# Substitutions in a nanobody against a DUF5615 domain-containing protein

The target was a DUF5615 domain-containing protein from Cytophagales.

Target sequence: MIFLLDANIPPSLQEDILEHQVIHVQSLTEGTATKDKEINDFSFENECVLITKDTDFYDSFLLTGKPPKLILVKLGNVRLRELRSYFRKNWKLIEELIQTHPLLILTKDSIKVTA

Starting nanobody, numbered sequentially rather than by an antibody scheme: QVQLVESGGGLVQAGGSLRLSCAASGLTFSLSTIAWFRRAPGKEREFVAAIVIFYGNTYYADSVKGRFTISRDHAKNTVSLQMNSLRPEDTAVYYCAAVEEIPVNNPDRESLYDYWGQGTRVTVSA

All structures and binding effects here were computed, and experiments would be needed to confirm them.

## Histidine in place of Glu101

The binder's Glu101, in CDR3, lay against the target's Ser110 and Lys112, with a hydrogen bond to the first and a salt bridge to the second. With histidine there, predicted affinity sank below that of the starting design, which remained the reference, the best design so far. Histidine still touched both residues but formed neither bond, suggesting that the carboxylate had contributed more than bulk.

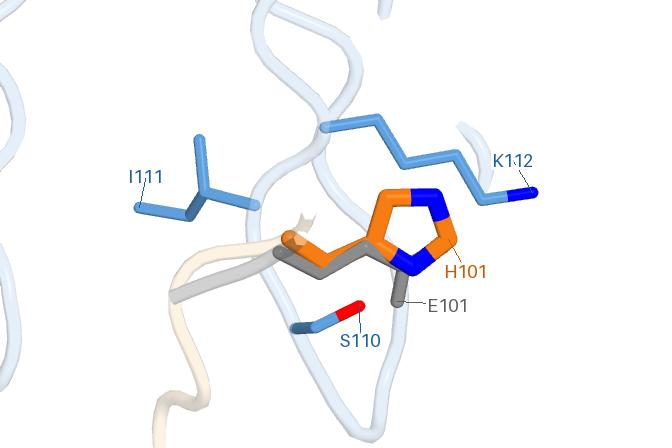
Histidine (orange) in place of Glu101 (gray), with the target's Ser110, Ile111 and Lys112 in blue. Throughout, dashed lines are the polar contacts of just the one model drawn; the discussion ignores those that don't recur across predictions.

## Histidine in place of Leu112

The binder's Leu112, in CDR3, rested on the target's Asp109. The histidine mutant brought no predicted gain or loss and was set aside. It kept that contact, while the binder's Asn105 gained a hydrogen bond to the aspartate and its Arg109 lost a salt bridge to it. These changes may have cancelled out.

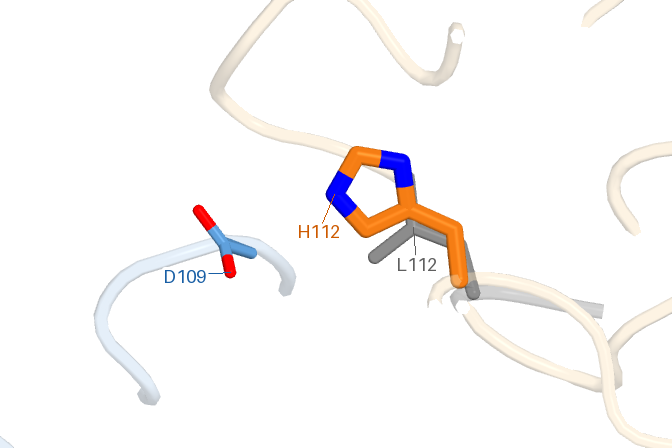
Histidine in place of Leu112, with the target's Asp109.

## Leucine in place of Val104

The binder's Val104, in CDR3, nestled among the target's Tyr86, Asn90, Asp109, Ser110 and Ile111, and its backbone hydrogen-bonded to Lys89 and the Asp109 backbone. Modelled with the target, the leucine mutant seemed no different as a binder, so valine stayed. Leucine kept the packing and the Asp109 bond, although both it and the neighbouring Asn105 lost their bonds to the target's Lys89. The site apparently had room for another carbon without rewarding it.

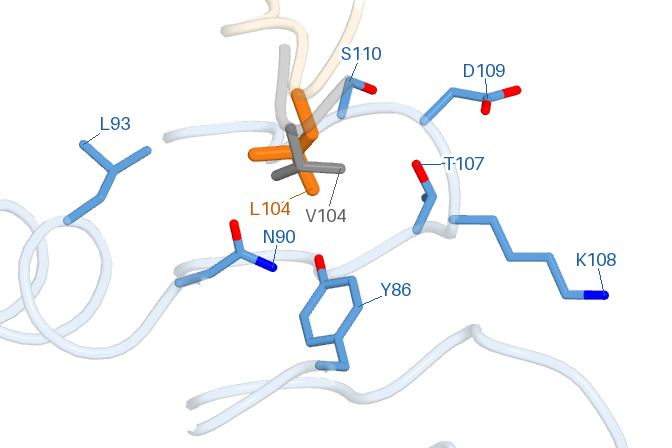
Leucine in place of Val104, with target residues including Tyr86, Asn90 and Asp109.

## Tyrosine in place of Phe54

The binder's Phe54, in CDR2, leaned on Leu93, Glu96 and Leu97 of a target helix. The tyrosine mutant's predicted affinity rose above the reference's, and it became the new reference. Its ring still met both leucines, and it now hydrogen-bonded to Glu96. Tyrosine plausibly suited this hydrophobic patch with an acidic edge by offering both a ring and a hydroxyl.

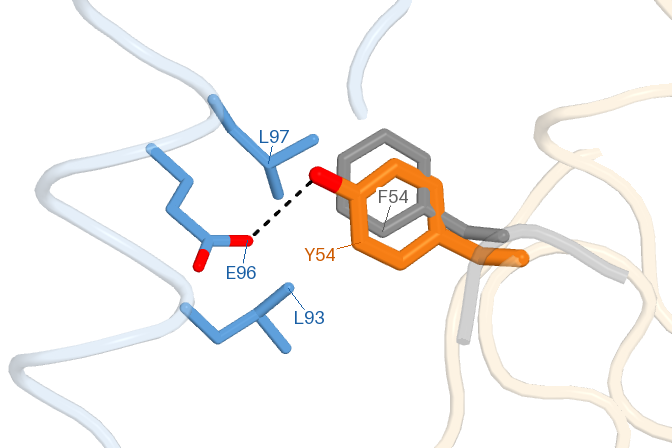
Tyrosine in place of Phe54, with the target's Leu93, Glu96 and Leu97.

## Serine in place of Leu31

The binder's Leu31, in CDR1, sat against the target's His101 and Val113. The serine mutant was one to drop, predicted to bind far worse. Serine only grazed Val113, and the binder's Tyr54 lost its hold on the target's Leu93 and Glu96, though its neighbour Tyr55 gained contact with that glutamate. A small polar side chain probably left hydrophobic surface uncovered and unsettled CDR2.

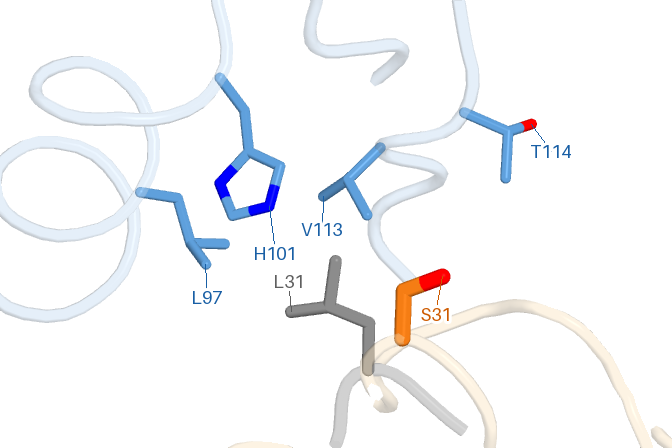
Serine in place of Leu31, with the target's Leu97, His101, Val113 and Thr114.

## Threonine in place of Glu100, asparagine in place of Glu101

In CDR3, Glu100 brushed the target's Lys112 and Val113, while Glu101 touched its Ser110 and Lys112 and hydrogen-bonded to the serine. In the modelled complex, the threonine and asparagine double mutant seemed a much weaker binder, and it was discarded. Thr100 brushed only Val113, and Asn101 kept its predecessor's contacts. Removing two negative charges near the lysine may have been costly, but neither substitution could be blamed separately.

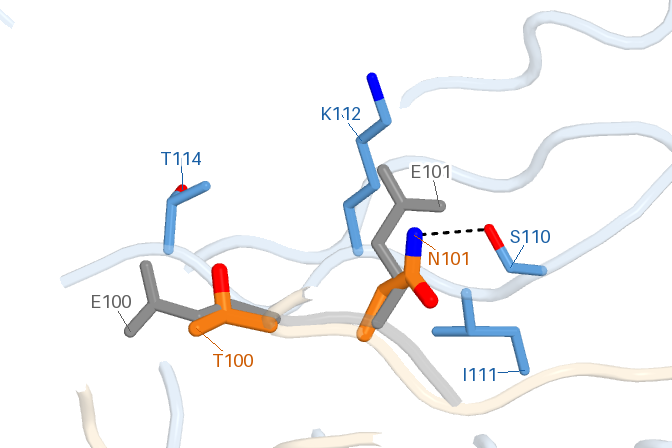
Threonine and asparagine in place of Glu100 and Glu101, with the target's Ser110, Ile111, Lys112 and Thr114.

## Arginine in place of Pro103

The binder's Pro103, in CDR3, made only glancing contact with the target's Asp109 and Ser110. With arginine there, computed affinity fell far below the reference's, so proline stayed. Arginine pressed against both residues and formed a salt bridge with Asp109, with which the binder's Asn105 also gained packing and a backbone hydrogen bond. However, the binder's Ile102 lost the target's Leu93, and its Val104 lost Tyr86 and Ser110. The new interactions apparently came at the price of more valuable packing.

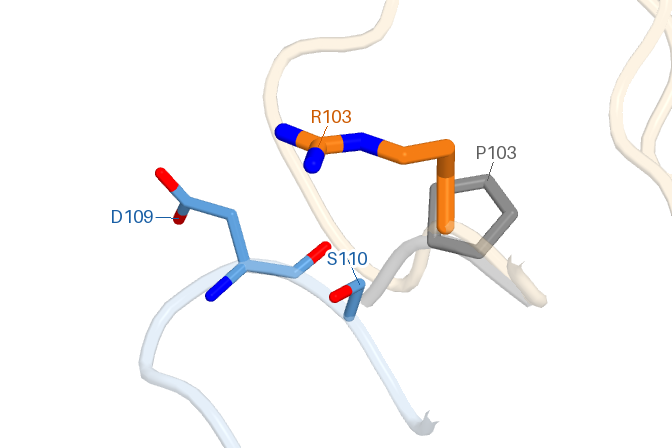
Arginine in place of Pro103, with the target's Asp109 and Ser110.

## Tyrosine in place of Leu31

Tyrosine replaced the CDR1 leucine that touched the target's His101 and Val113. This mutant was predicted to bind worse and was dropped. It kept both contacts and added a hydrogen bond to His101, but the binder's Ile102 lost touch with the target's Leu93. Accommodating the larger ring may have disturbed the packing nearby.

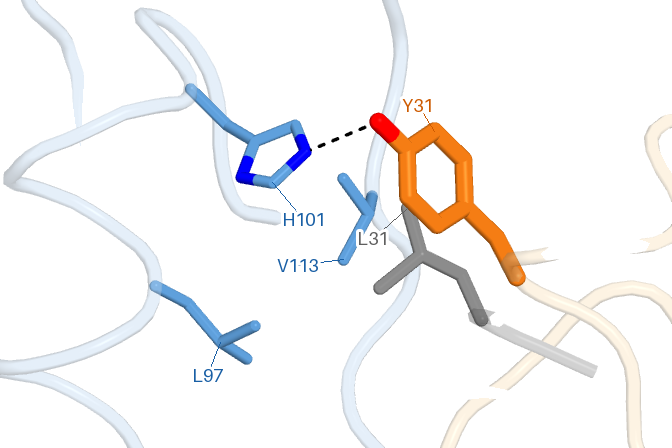
Tyrosine in place of Leu31, with the target's Leu97, His101 and Val113.

## Leucine in place of Pro103

Leucine replaced the CDR3 proline that skimmed the target's Asp109 and Ser110. Modelled in complex, the mutant appeared to be a stronger binder and became the reference, with Tyr54 retained. Leucine itself hardly touched the target, but Asp109 gained packing and a backbone hydrogen bond from the binder's Asn105, plus a hydrogen bond from its Asn106. Leucine probably acted through loop shape, bringing its neighbours into contact without the packing losses seen with arginine.

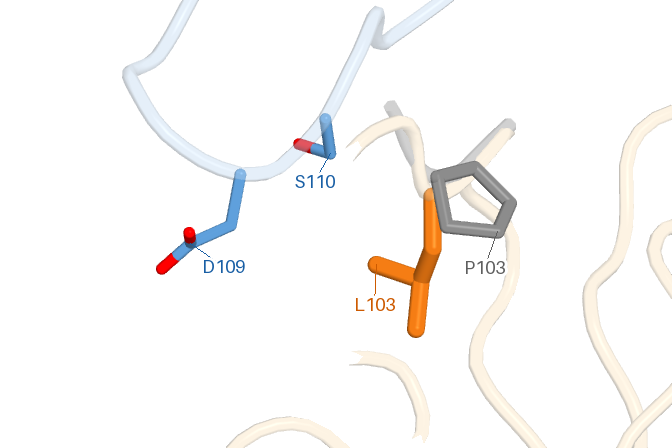
Leucine in place of Pro103, with the target's Asp109 and Ser110.

## Glycine in place of Leu103

The binder's new Leu103, only lightly touching the target's Asp109 and Ser110, was changed to glycine. Predicted affinity sank far below the reference's, and leucine stayed. The mutant could not be placed reliably on the target, so its contacts were unknown. Glycine may have left CDR3 too flexible to hold its binding shape.

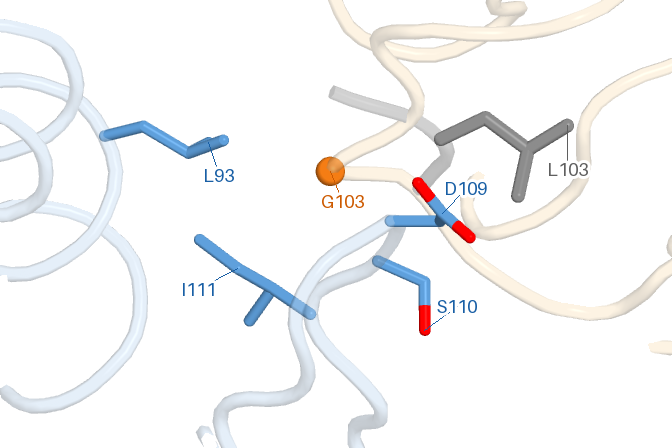
Glycine in place of Leu103, overlaid on the reference's pose, with the target's Leu93, Asp109, Ser110 and Ile111.

## Asparagine in place of Tyr55, aspartate in place of Asn57

In CDR2, Tyr55 rested on the target's Leu93 and hydrogen-bonded to its backbone, while Asn57 had no lasting contact. The asparagine and aspartate double mutant was a keeper, predicted to bind better, and became the reference. Asn55 scarcely reached Leu93, and Asp57 found no stable partner. These contacts did not explain the gain, and neither substitution was tested alone.

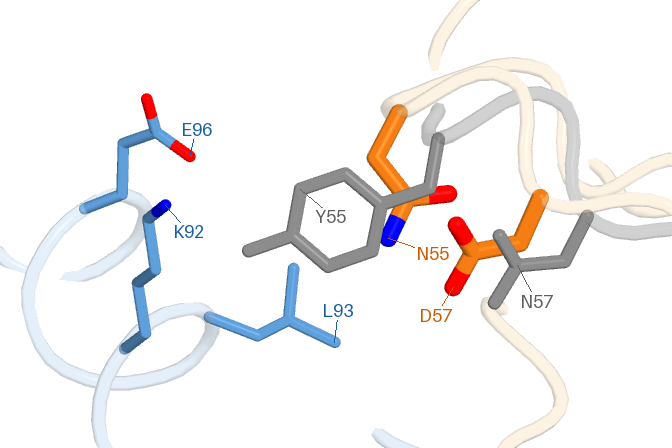
Asparagine and aspartate in place of Tyr55 and Asn57, with the target's Lys92, Leu93 and Glu96.

## Asparagine in place of Arg109

The binder's Arg109, in CDR3, formed a salt bridge with the target's Asp109. When modelled, the asparagine mutant seemed to bind about as well, leaving the reference unchanged. Asparagine made no consistent target contact. The bridge was probably worth little, as is common when water competes for the charges.

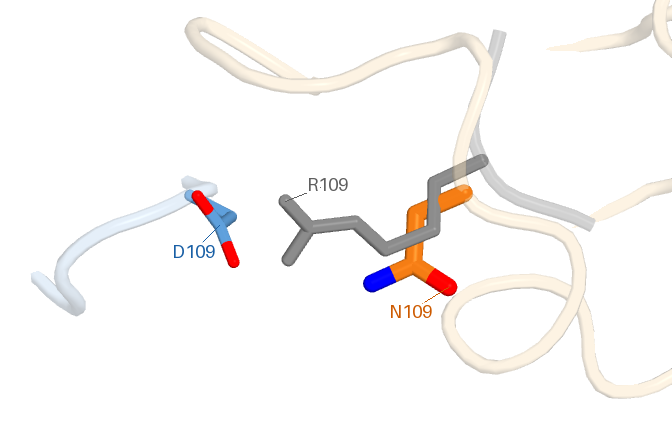
Asparagine in place of Arg109, with the target's Asp109.

## Isoleucine in place of Leu31, leucine in place of Val104

The binder's Leu31 touched the target's His101 and Val113, and its Val104 occupied the site around Tyr86, Asn90 and Ile111. With isoleucine and leucine there, expected affinity fell far below the reference's, and neither was kept. Ile31 lost stable contact, and Leu104 kept valine's packing but not its bond to the target's Lys89. The binder's Asn105 and Asn106 also released the target's Asp109. Since Leu104 alone had been neutral in an earlier background, isoleucine's different branching was the likelier cause, though a joint effect remained possible.

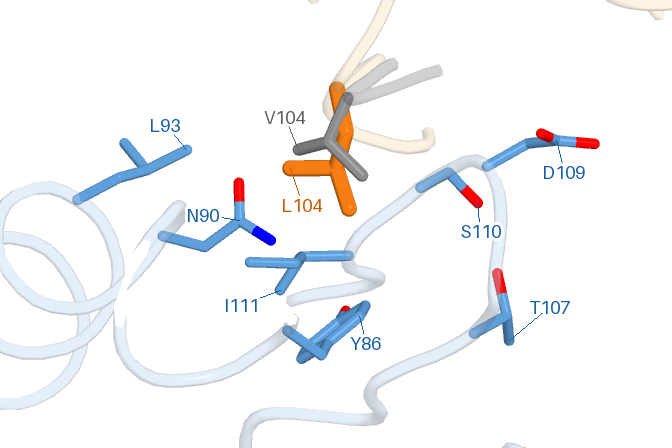
Leucine in place of Val104 in the double mutant, with target residues including Tyr86, Asn90 and Ile111.

## Phenylalanine in place of Leu31, proline in place of Ile102

The binder's Leu31 met the target's His101 and Val113, while Ile102, in CDR3, lay on the target's Leu97 and shared a backbone hydrogen bond with its Ile111. The phenylalanine and proline double mutant was one to discard, with far worse computed binding. Phe31 held only Val113, Pro102 kept the backbone bond but lost Leu97, and the binder's Asn105 stopped packing against the target's Asp109. Lost packing or proline's backbone restraint could have been responsible, and the two substitutions' effects could not be separated.

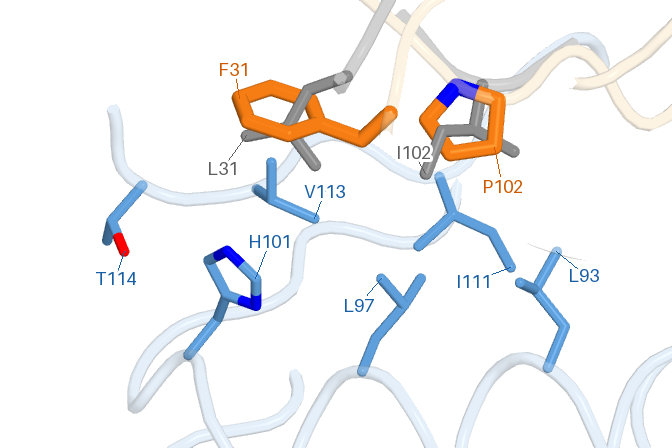
Phenylalanine and proline in place of Leu31 and Ile102, with target residues including Leu97, His101, Ile111 and Val113.

## Proline in place of Leu31

Proline replaced the CDR1 leucine lying against the target's His101 and Val113. The modelled mutant was seemingly neither a stronger nor a weaker binder, so leucine stayed. Proline lost His101 but remained against Val113, where its compact nonpolar ring apparently sufficed.

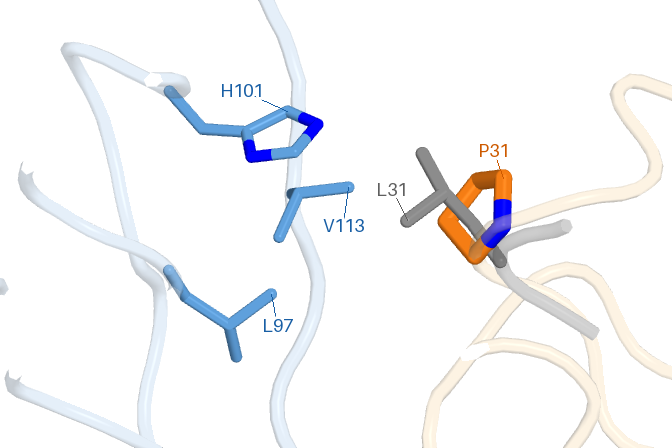
Proline in place of Leu31, with the target's Leu97, His101 and Val113.

## The resulting design and the target's preferences

The best design carried tyrosine in place of Phe54, asparagine in place of Tyr55, aspartate in place of Asn57 and leucine in place of Pro103. It was predicted to bind far better than the start, with a confidently modelled interface.

Final sequence: QVQLVESGGGLVQAGGSLRLSCAASGLTFSLSTIAWFRRAPGKEREFVAAIVIYNGDTYYADSVKGRFTISRDHAKNTVSLQMNSLRPEDTAVYYCAAVEEILVNNPDRESLYDYWGQGTRVTVSA

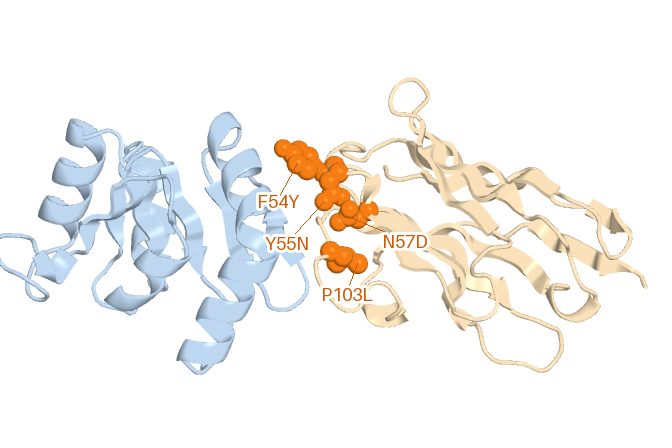
The final complex, with the target pale blue, the binder pale orange and the substituted side chains as orange spheres.

The predictions favored an interface carried mainly by CDR3. Its aliphatic Ile102 and Val104 packed against the target's helical residues while making backbone hydrogen bonds to its Ile111 and Asp109. An acidic side chain at binder position 101 complemented the target's Lys112, and the binder's polar Asn105 and Asn106 engaged the target loop around Asp109. Leucine was the best residue tried at binder position 103, probably for loop shape.

Outside CDR3, they favored leucine or proline at binder position 31, against the target's Val113, and tyrosine at 54, over its Leu93 and Leu97, although the tyrosine's hydrogen bond to Glu96 was absent from the final model. The binder's Asn55 and Asp57 were favored as a pair.

Binder changes to avoid, by these predictions, were serine or tyrosine at 31, histidine at 101, and glycine or arginine at 103. On the weaker evidence of double mutants, so were isoleucine or phenylalanine at 31, proline at 102, and loss of both glutamates at 100 and 101. An added hydrogen bond or salt bridge was not favored when it cost neighbouring hydrophobic packing.